The target is the Antitoxin SocA-like Panacea domain-containing protein.

Target sequence, possibly a single domain: MKQKERLKWFCNEILRRKLSLDDFDDKLIIQKAVYIAQKLGMDFNYNFGWHVRGVYSSALTVDIYEINDQDLEYSPSPKEREIAEKLLTIRNVFGHISRTFELISTVMYAREDRGMKDSEITEFVKIVKPWFSEKEIERAIQESYKLN

Starting minibinder: MKEEIKKLRFELEEILEELWDLIMFFVSLYIKKGGGSKKFKEFRKKLNKLFKRLEEIFNKLEKEAPDDEDLSEEEYYFDRMKKMIRFVLKKLRR

Folding the sequences together gives this model.
């Protein structure tokens, strides 16, 4: 329906403040959060690729820059609020929002876009994101199942 | 000046993409357990060559960019690519 209004509401909801274009971490968080939200049923219609940046959509970056200075209002549905609340619940599992959403989104990509089993996910993530421990990866697999 | 910084950023993105493709090639062979050791010798050679190029581009970008230029995104991916390459090289026993 109102795609950019919903995006603005979602960014504010996940960050609990206005997104800062000067803050690379905010942009990272939103890329991962929108990917996760789409997998949970909040379809923004972004096509995410698998990239050195992880899951990433350049169209989303364009829209974030466009809407940042706009005063947009949105009334989310109960389902949309539920999805946002799920992300807010897990956002600090690994100490930082960006770290958490990076790992969760990578696990979801491996399972849902690549069709990997849990043991394959662990090996995949160890190679492509070696800054995460095996224990963190296994925890993220568990947390990703809880999001459903 | 500004055109040079733009060109260096583009070159950095290109080399990051090439290195990413090599990492994903390693993943496909490593997970499959069917790759020959000969393929990893040429792979290691190419990986080291591109890693040196990445370092050259990033160092030049750091040197030539104005002091107030925001390079946080470039530094983030440079550091993460270094970690990925070091991990892969460790798995290949160097």
């Amino acid at each position: 329906m109102k795609q950019k209004e919903r995006l603005k509401w979602f960014c504010n909801e996940i960050l609990r403040r206005k997104l800062s274009l000067d803050d690379f971490d905010d942009k990272l968080i939103i890329q991962k959060a929108v990917y996760i939200a789409q997998k949970l049923g909040m379809d923004f219609n972004y096509n995410f690729g698998w990239h050195v940046r992880g899951v990433y959509s350049s169209a989303l970056t364009v829209d974030i820059y466009e809407i940042n200075d706009q005063d947009l209002e949105y009334s989310p549905s109960p389902k949309e609020r539920e999805i946002a609340e799920k992300l807010l619940t897990i956002r600090n599992v690994f100490g930082h929002i960006s770290r958490t959403f990076e790992l969760i989104s990578t696990v979801m990509y491996a399972r849902e876009d690549r069709g990997m089993k849990d043991s394959e996910i662990t090996e995949f993530v160890k190679i492509v994101k070696p800054w995460f421990s095996e224990k963190e990866i296994e925890r993220a697999i568990q947390e990703s199942y809880k999001l459903n | 000046m500004k055109e040079e910084i733009k060109k260096l950023r583009f070159e950095l993105e290109e080399i990051l993409e090439e290195l990413w493709d090599l990492i994903m090639f390693f993943v496909s062979l490593y997970i499959k357990k069917g790759g020959g050791s000969k393929k990893f010798k040429e792979f290691r050679k190419k990986l080291n060559k591109l890693f040196k190029r990445l370092e050259e581009i990033f160092n030049k970008l750091e040197k030539e960019a104005p002091d107030d230029e925001d390079l946080s995104e470039e530094e983030y991916y440079f550091d993460r690519m270094k970690k990925m390459i070091r991990f892969v090289l460790k798995k290949l026993r160097r």

All structures and binding outcomes here are computed predictions, not measurements.

The first mutant is D70E+K83R. Binder D70, in a loop, grazes target D22, while K83 on helix 3 rests against target W131. Predicted binding is weaker, so the starting design remains the parent sequence. R83 still meets target W131, E70 has no stable partner, and binder E13 and E73 lose their salt bridges to target R53. Those losses may explain why two charge-preserving swaps carry a cost.

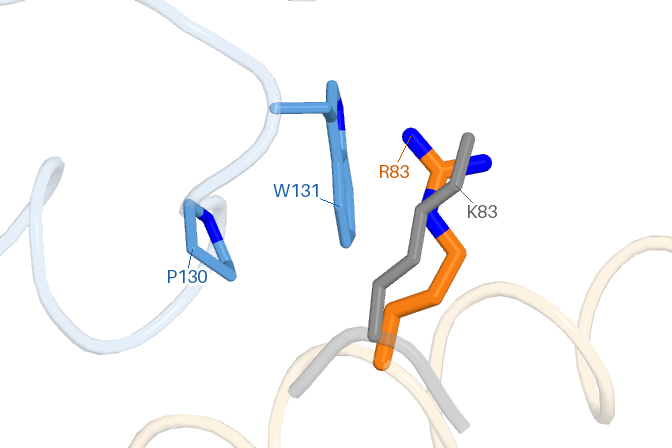
K83R beside target P130 and W131, with the old side chain gray, the new one orange and target residues blue. These views use one predicted model apiece and draw its polar contacts as dashes; some don't hold up in repeat predictions, and the text doesn't count them.

R80E+V88G alters helix 3, where R80 pairs with target E102 and lies against W131, and V88 brushes target I127. The mutant underperforms in silico. E80 keeps the tryptophan contact but puts a negative charge beside target E102. Repulsion is a likely cause, though glycine may also loosen the helix.

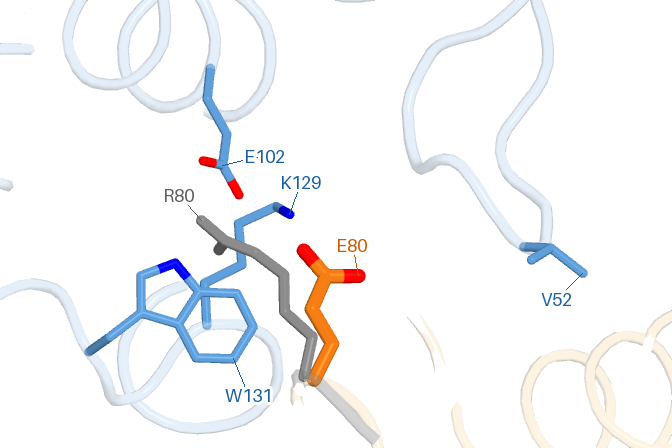
R80E with target V52, E102, K129 and W131.

M84A shortens a helix 3 side chain nestled against target V128, P130 and W131. Predicted binding is about the same, and the swap is not kept. A84 only skims the target, while binder L16 gains contact with target V52 and binder W20 hydrogen-bonds to the backbone of target H51, possibly compensating.

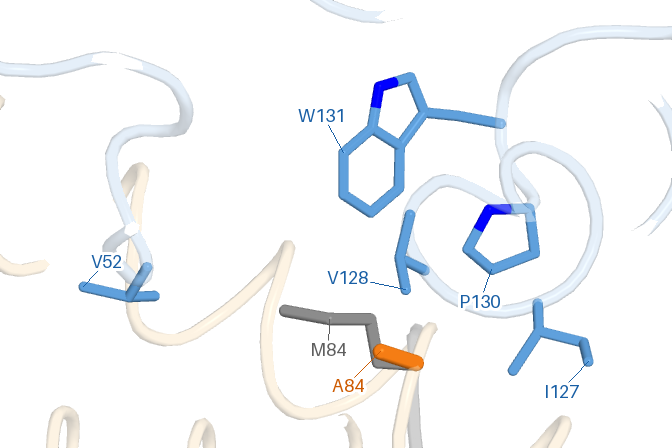
M84A with target V52, I127, V128, P130 and W131.

F26V+V88S changes two neighbours of target I127: F26 leans on it from helix 1, and V88 just reaches it. This is a poorer predicted binder. S88 remains marginal and V26 makes no lasting contact. Losing the aromatic ring's cover over the isoleucine may be responsible, but neither swap is tested alone.

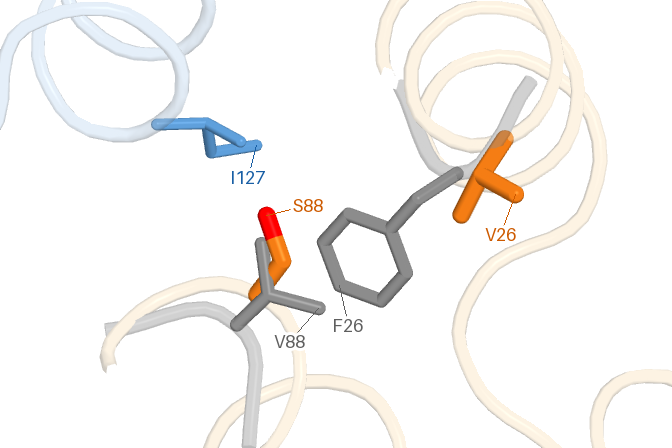
F26V+V88S around target I127.

In M24T+F87K, the outgoing helix 1 methionine touches target W50, and the helix 3 phenylalanine touches target K126, I127 and P130. The mutant outperforms in silico and becomes the parent sequence. T24 settles against target F124, K87 retains target I127 and P130, and binder E17 now engages target H51 and V52, hydrogen-bonding to the latter's backbone. Helix 1 may sit more favorably, though the credit belongs to the pair.

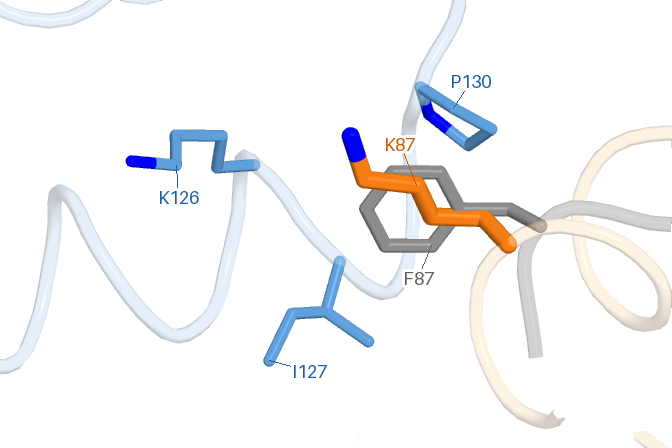
F87K with target K126, I127 and P130.

M84W replaces a methionine that now contacts target V128 and W131. Predicted binding is much weaker. W84 instead lies on target I127 and P130 and hydrogen-bonds to the backbone of target K126, while binder E17 loses target V52 and binder T24 loses target F124. Since alanine is tolerated here in the starting design, excess bulk probably displaces the binder.

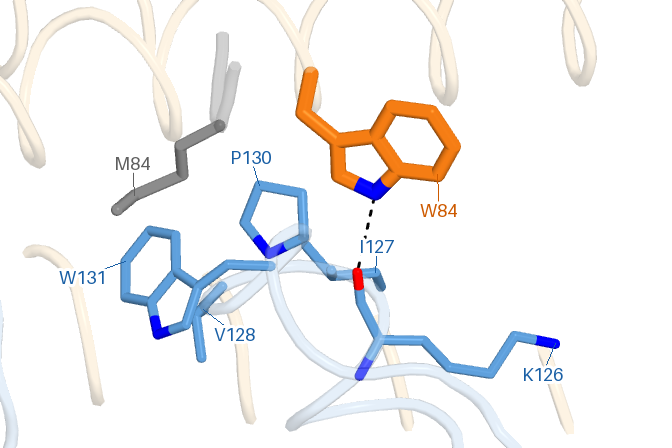
M84W with target K126, I127, V128, P130 and W131.

I31F+K83Y introduces two aromatic rings. I31 on helix 1 fits against target E120, E123 and F124, whereas K83 now only grazes target P130. The result is a far poorer predicted binder. F31 gives up target E120, Y83 covers target P130 and W131, and binder T24 parts from target F124. Either ring could be disturbing the fit.

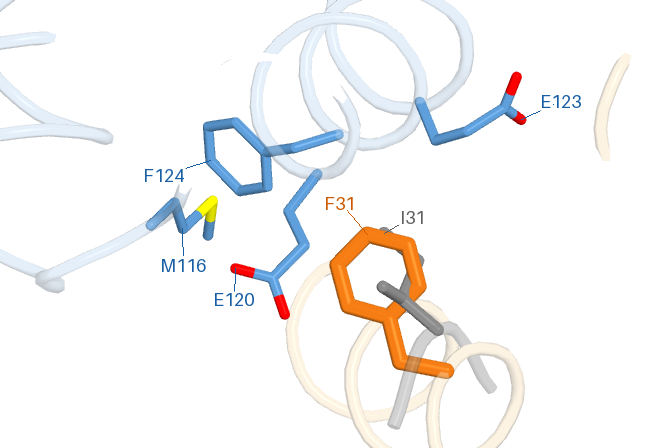
I31F with target M116, E120, E123 and F124.

I31Y changes only that isoleucine, with its contacts to target E120, E123 and F124. It underperforms by a wide margin in silico. Tyrosine makes just glancing contacts, and binder E17 and T24 lose their hold on target V52 and F124, respectively. A large ring seems unable to fit where the branched aliphatic side chain does, with effects along helix 1.

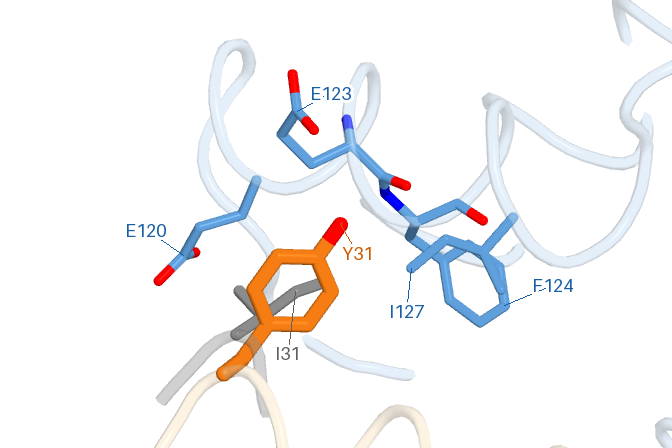
I31Y with target E120, E123, F124 and I127.

L16F+V27K alters helix 1, where L16 meets target V52 and V27 sits against target F124, I127 and V128. Predicted binding is far weaker. No reliable arrangement of the complex emerges, so new contacts cannot be read. Forcing a charged lysine into a hydrophobic patch is a plausible cause, although the larger F16 may contribute.

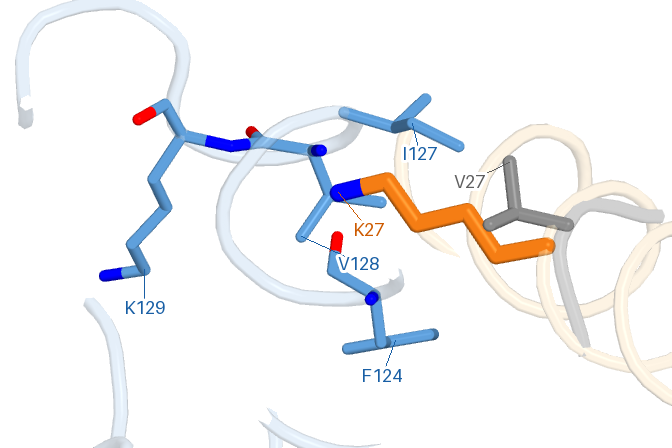
V27K laid onto the parent sequence's pose, with target F124, I127, V128 and K129.

V27A trims the same valine facing target F124, I127 and V128. Predicted binding is stronger, and the swap joins M24T+F87K in the parent sequence. A27 keeps target F124 and I127, binder I23 picks up target V128, binder F26 regains target I127, and binder T24 hydrogen-bonds to target W50. A small, helix-favoring residue probably lets its neighbours settle onto the target.

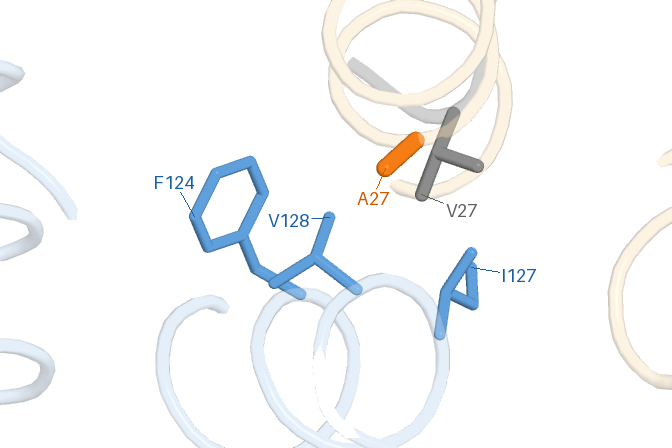
V27A with target F124, I127 and V128.

I31V+S72A shrinks I31, now touching target M116, E120, E123 and F124, and helix 3's S72, which brushes target F24. The mutant substantially underperforms in silico. V31 no longer reaches target M116, A72 has no consistent contact, and binder E13 and E17 lose interactions with the target's H51–R53 loop. Isoleucine's extra carbon may matter, but the serine swap cannot be excluded.

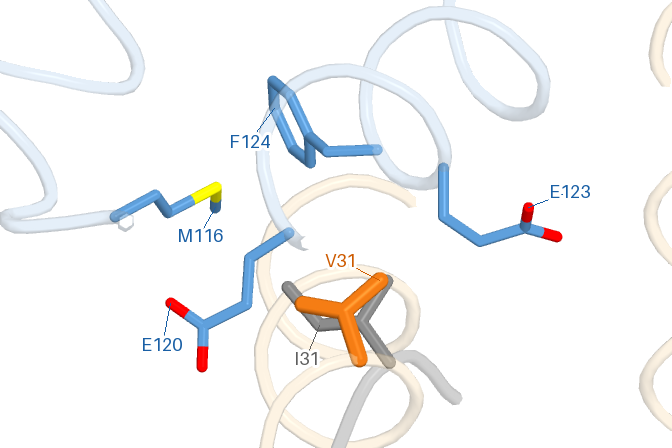
I31V with target M116, E120, E123 and F124.

K91M removes a charge near the end of helix 3, where lysine lightly touches target E123 and I127. Predicted binding is essentially unchanged, and the parent sequence stays. M91 rests more fully on target I127, suggesting that extra nonpolar contact at this edge adds little.

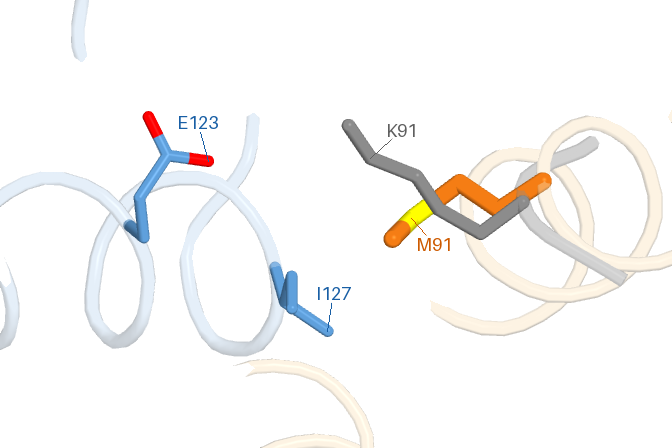
K91M with target E123 and I127.

E13F+R80M replaces two charged residues: E13 on helix 1 pairs with target R53, and R80 pairs with target E102 while lying on target W131 near the like-charged K129. This is a poorer predicted binder. F13 contacts target V52 and R53, and M80 keeps target W131, but both salt bridges are gone. Nonpolar contact apparently fails to make up for one or both.

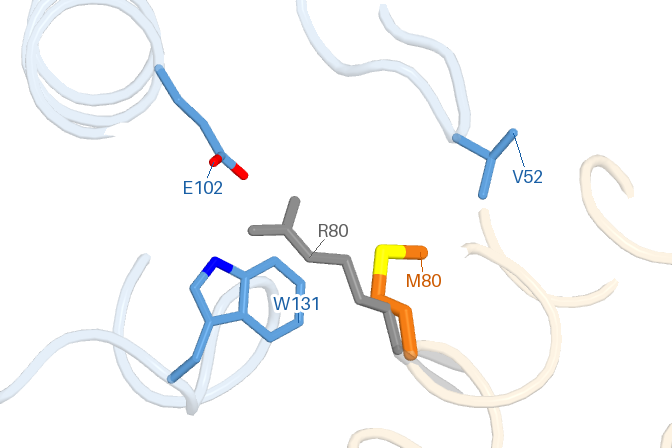
R80M with target V52, E102 and W131.

Y77L exchanges a helix 3 tyrosine lying against target V52 and R53. It performs about equally in silico and is not carried forward. Leucine reaches the same residues, so neither the ring nor its hydroxyl appears essential.

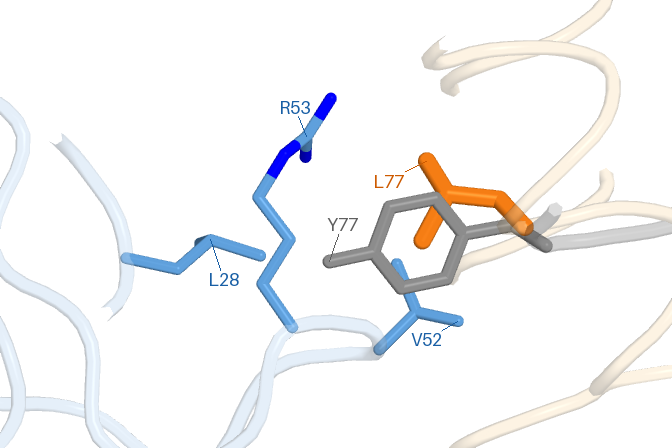
Y77L with target L28, V52 and R53.

S72Y+E73N changes adjacent helix 3 residues. S72 skims target F24, while E73 lies against that ring and forms a salt bridge with target R53. Predicted binding is much weaker, and the binder cannot be placed reliably. Added bulk at 72 or lost charge at 73 could be responsible, but there are no contacts to decide between them.

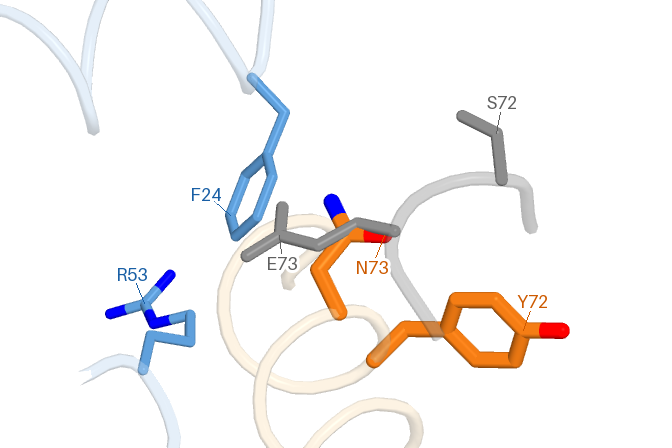
S72Y+E73N with target F24 and R53.

K91H returns to the lysine at the fringe of target E123 and I127. The mutant is a comparable predicted binder, and the parent sequence is retained. Histidine only grazes target I127, consistent with a permissive edge position.

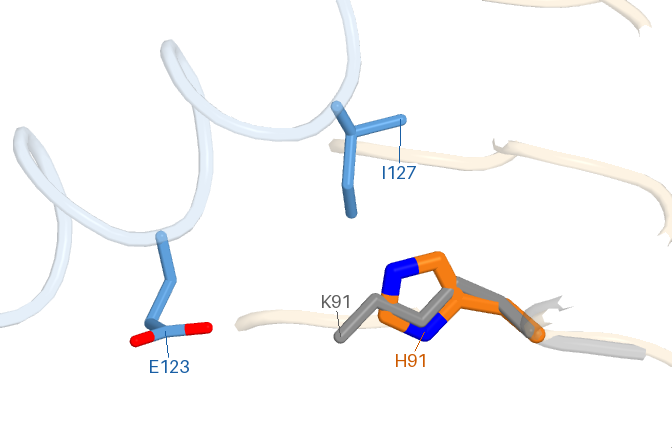
K91H with target E123 and I127.

E13R+Y76F reverses the charge paired with target R53 and removes the hydroxyl from a helix 3 ring touching target F24. Predicted binding hardly changes, and neither swap is kept. F76 preserves the ring contact, while R13 puts a positive charge near target R53. The salt bridge from binder position 13 seems dispensable, which points tentatively to R80M as the costly part of E13F+R80M.

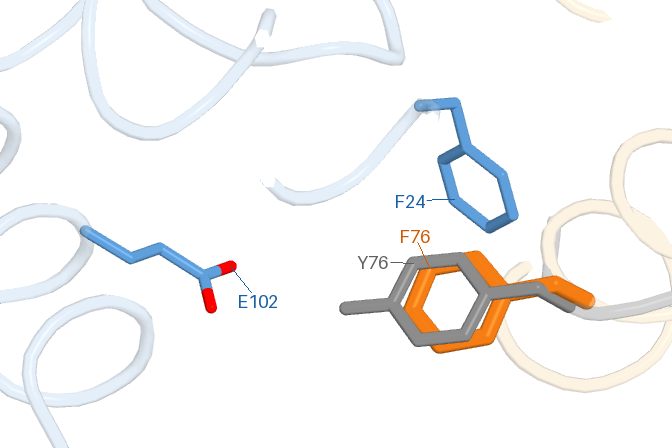
Y76F with target F24 and E102.

In L16I+E73L, the outgoing leucine just reaches target V52, and the glutamate contacts target F24 and pairs with target R53. The mutant underperforms sharply in silico. I16 sits against target V52 and L73 keeps target F24, but the salt bridges from binder E73 and E13 disappear, along with binder E17's hydrogen bond to target V52. The charge at 73 may help anchor this target loop, though L16I could share the blame.

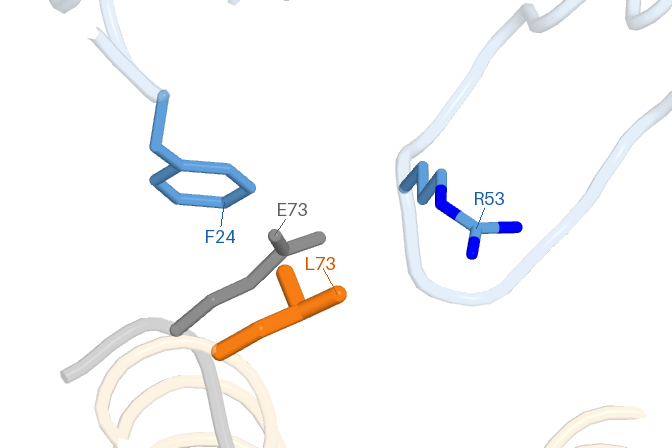
E73L with target F24 and R53.

The best design carries M24T+V27A+F87K and is a far better predicted binder than the start, with a confidently modelled interface.

Final sequence: MKEEIKKLRFELEEILEELWDLITFFASLYIKKGGGSKKFKEFRKKLNKLFKRLEEIFNKLEKEAPDDEDLSEEEYYFDRMKKMIRKVLKKLRR

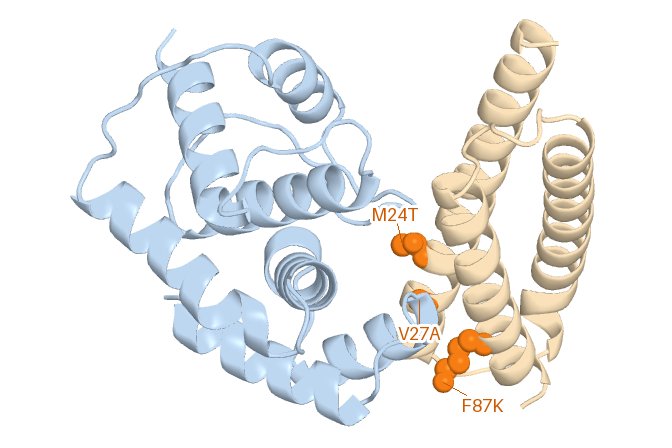
The final complex, with the target pale blue, the binder pale orange and the side chains from M24T+V27A+F87K as orange spheres.

The predictions favor a binder whose helix 1 fits closely against target F124, I127 and V128. That means a small alanine at binder position 27, surrounded by I23, F26 and Y30, and isoleucine at 31. Threonine at 24 and lysine at 87 are favored as a pair. Binder E17 and W20 hold the target's W50–R53 loop through packing and hydrogen bonds to its backbone.

On helix 3, the predictions favor glutamate at 73 opposite target R53 and arginine at 80 opposite target E102 and W131, although the evidence for both comes from double swaps. Binder position 76 accepts tyrosine or phenylalanine, 77 accepts leucine, 84 accepts alanine, and 91 tolerates methionine or histidine. The clearest things to avoid are tyrosine at 31 and tryptophan at 84. With less certainty, the predictions also disfavor lysine at 27, other replacements at 31, loss of the ring at 26, and removal of the charges at 73 and 80.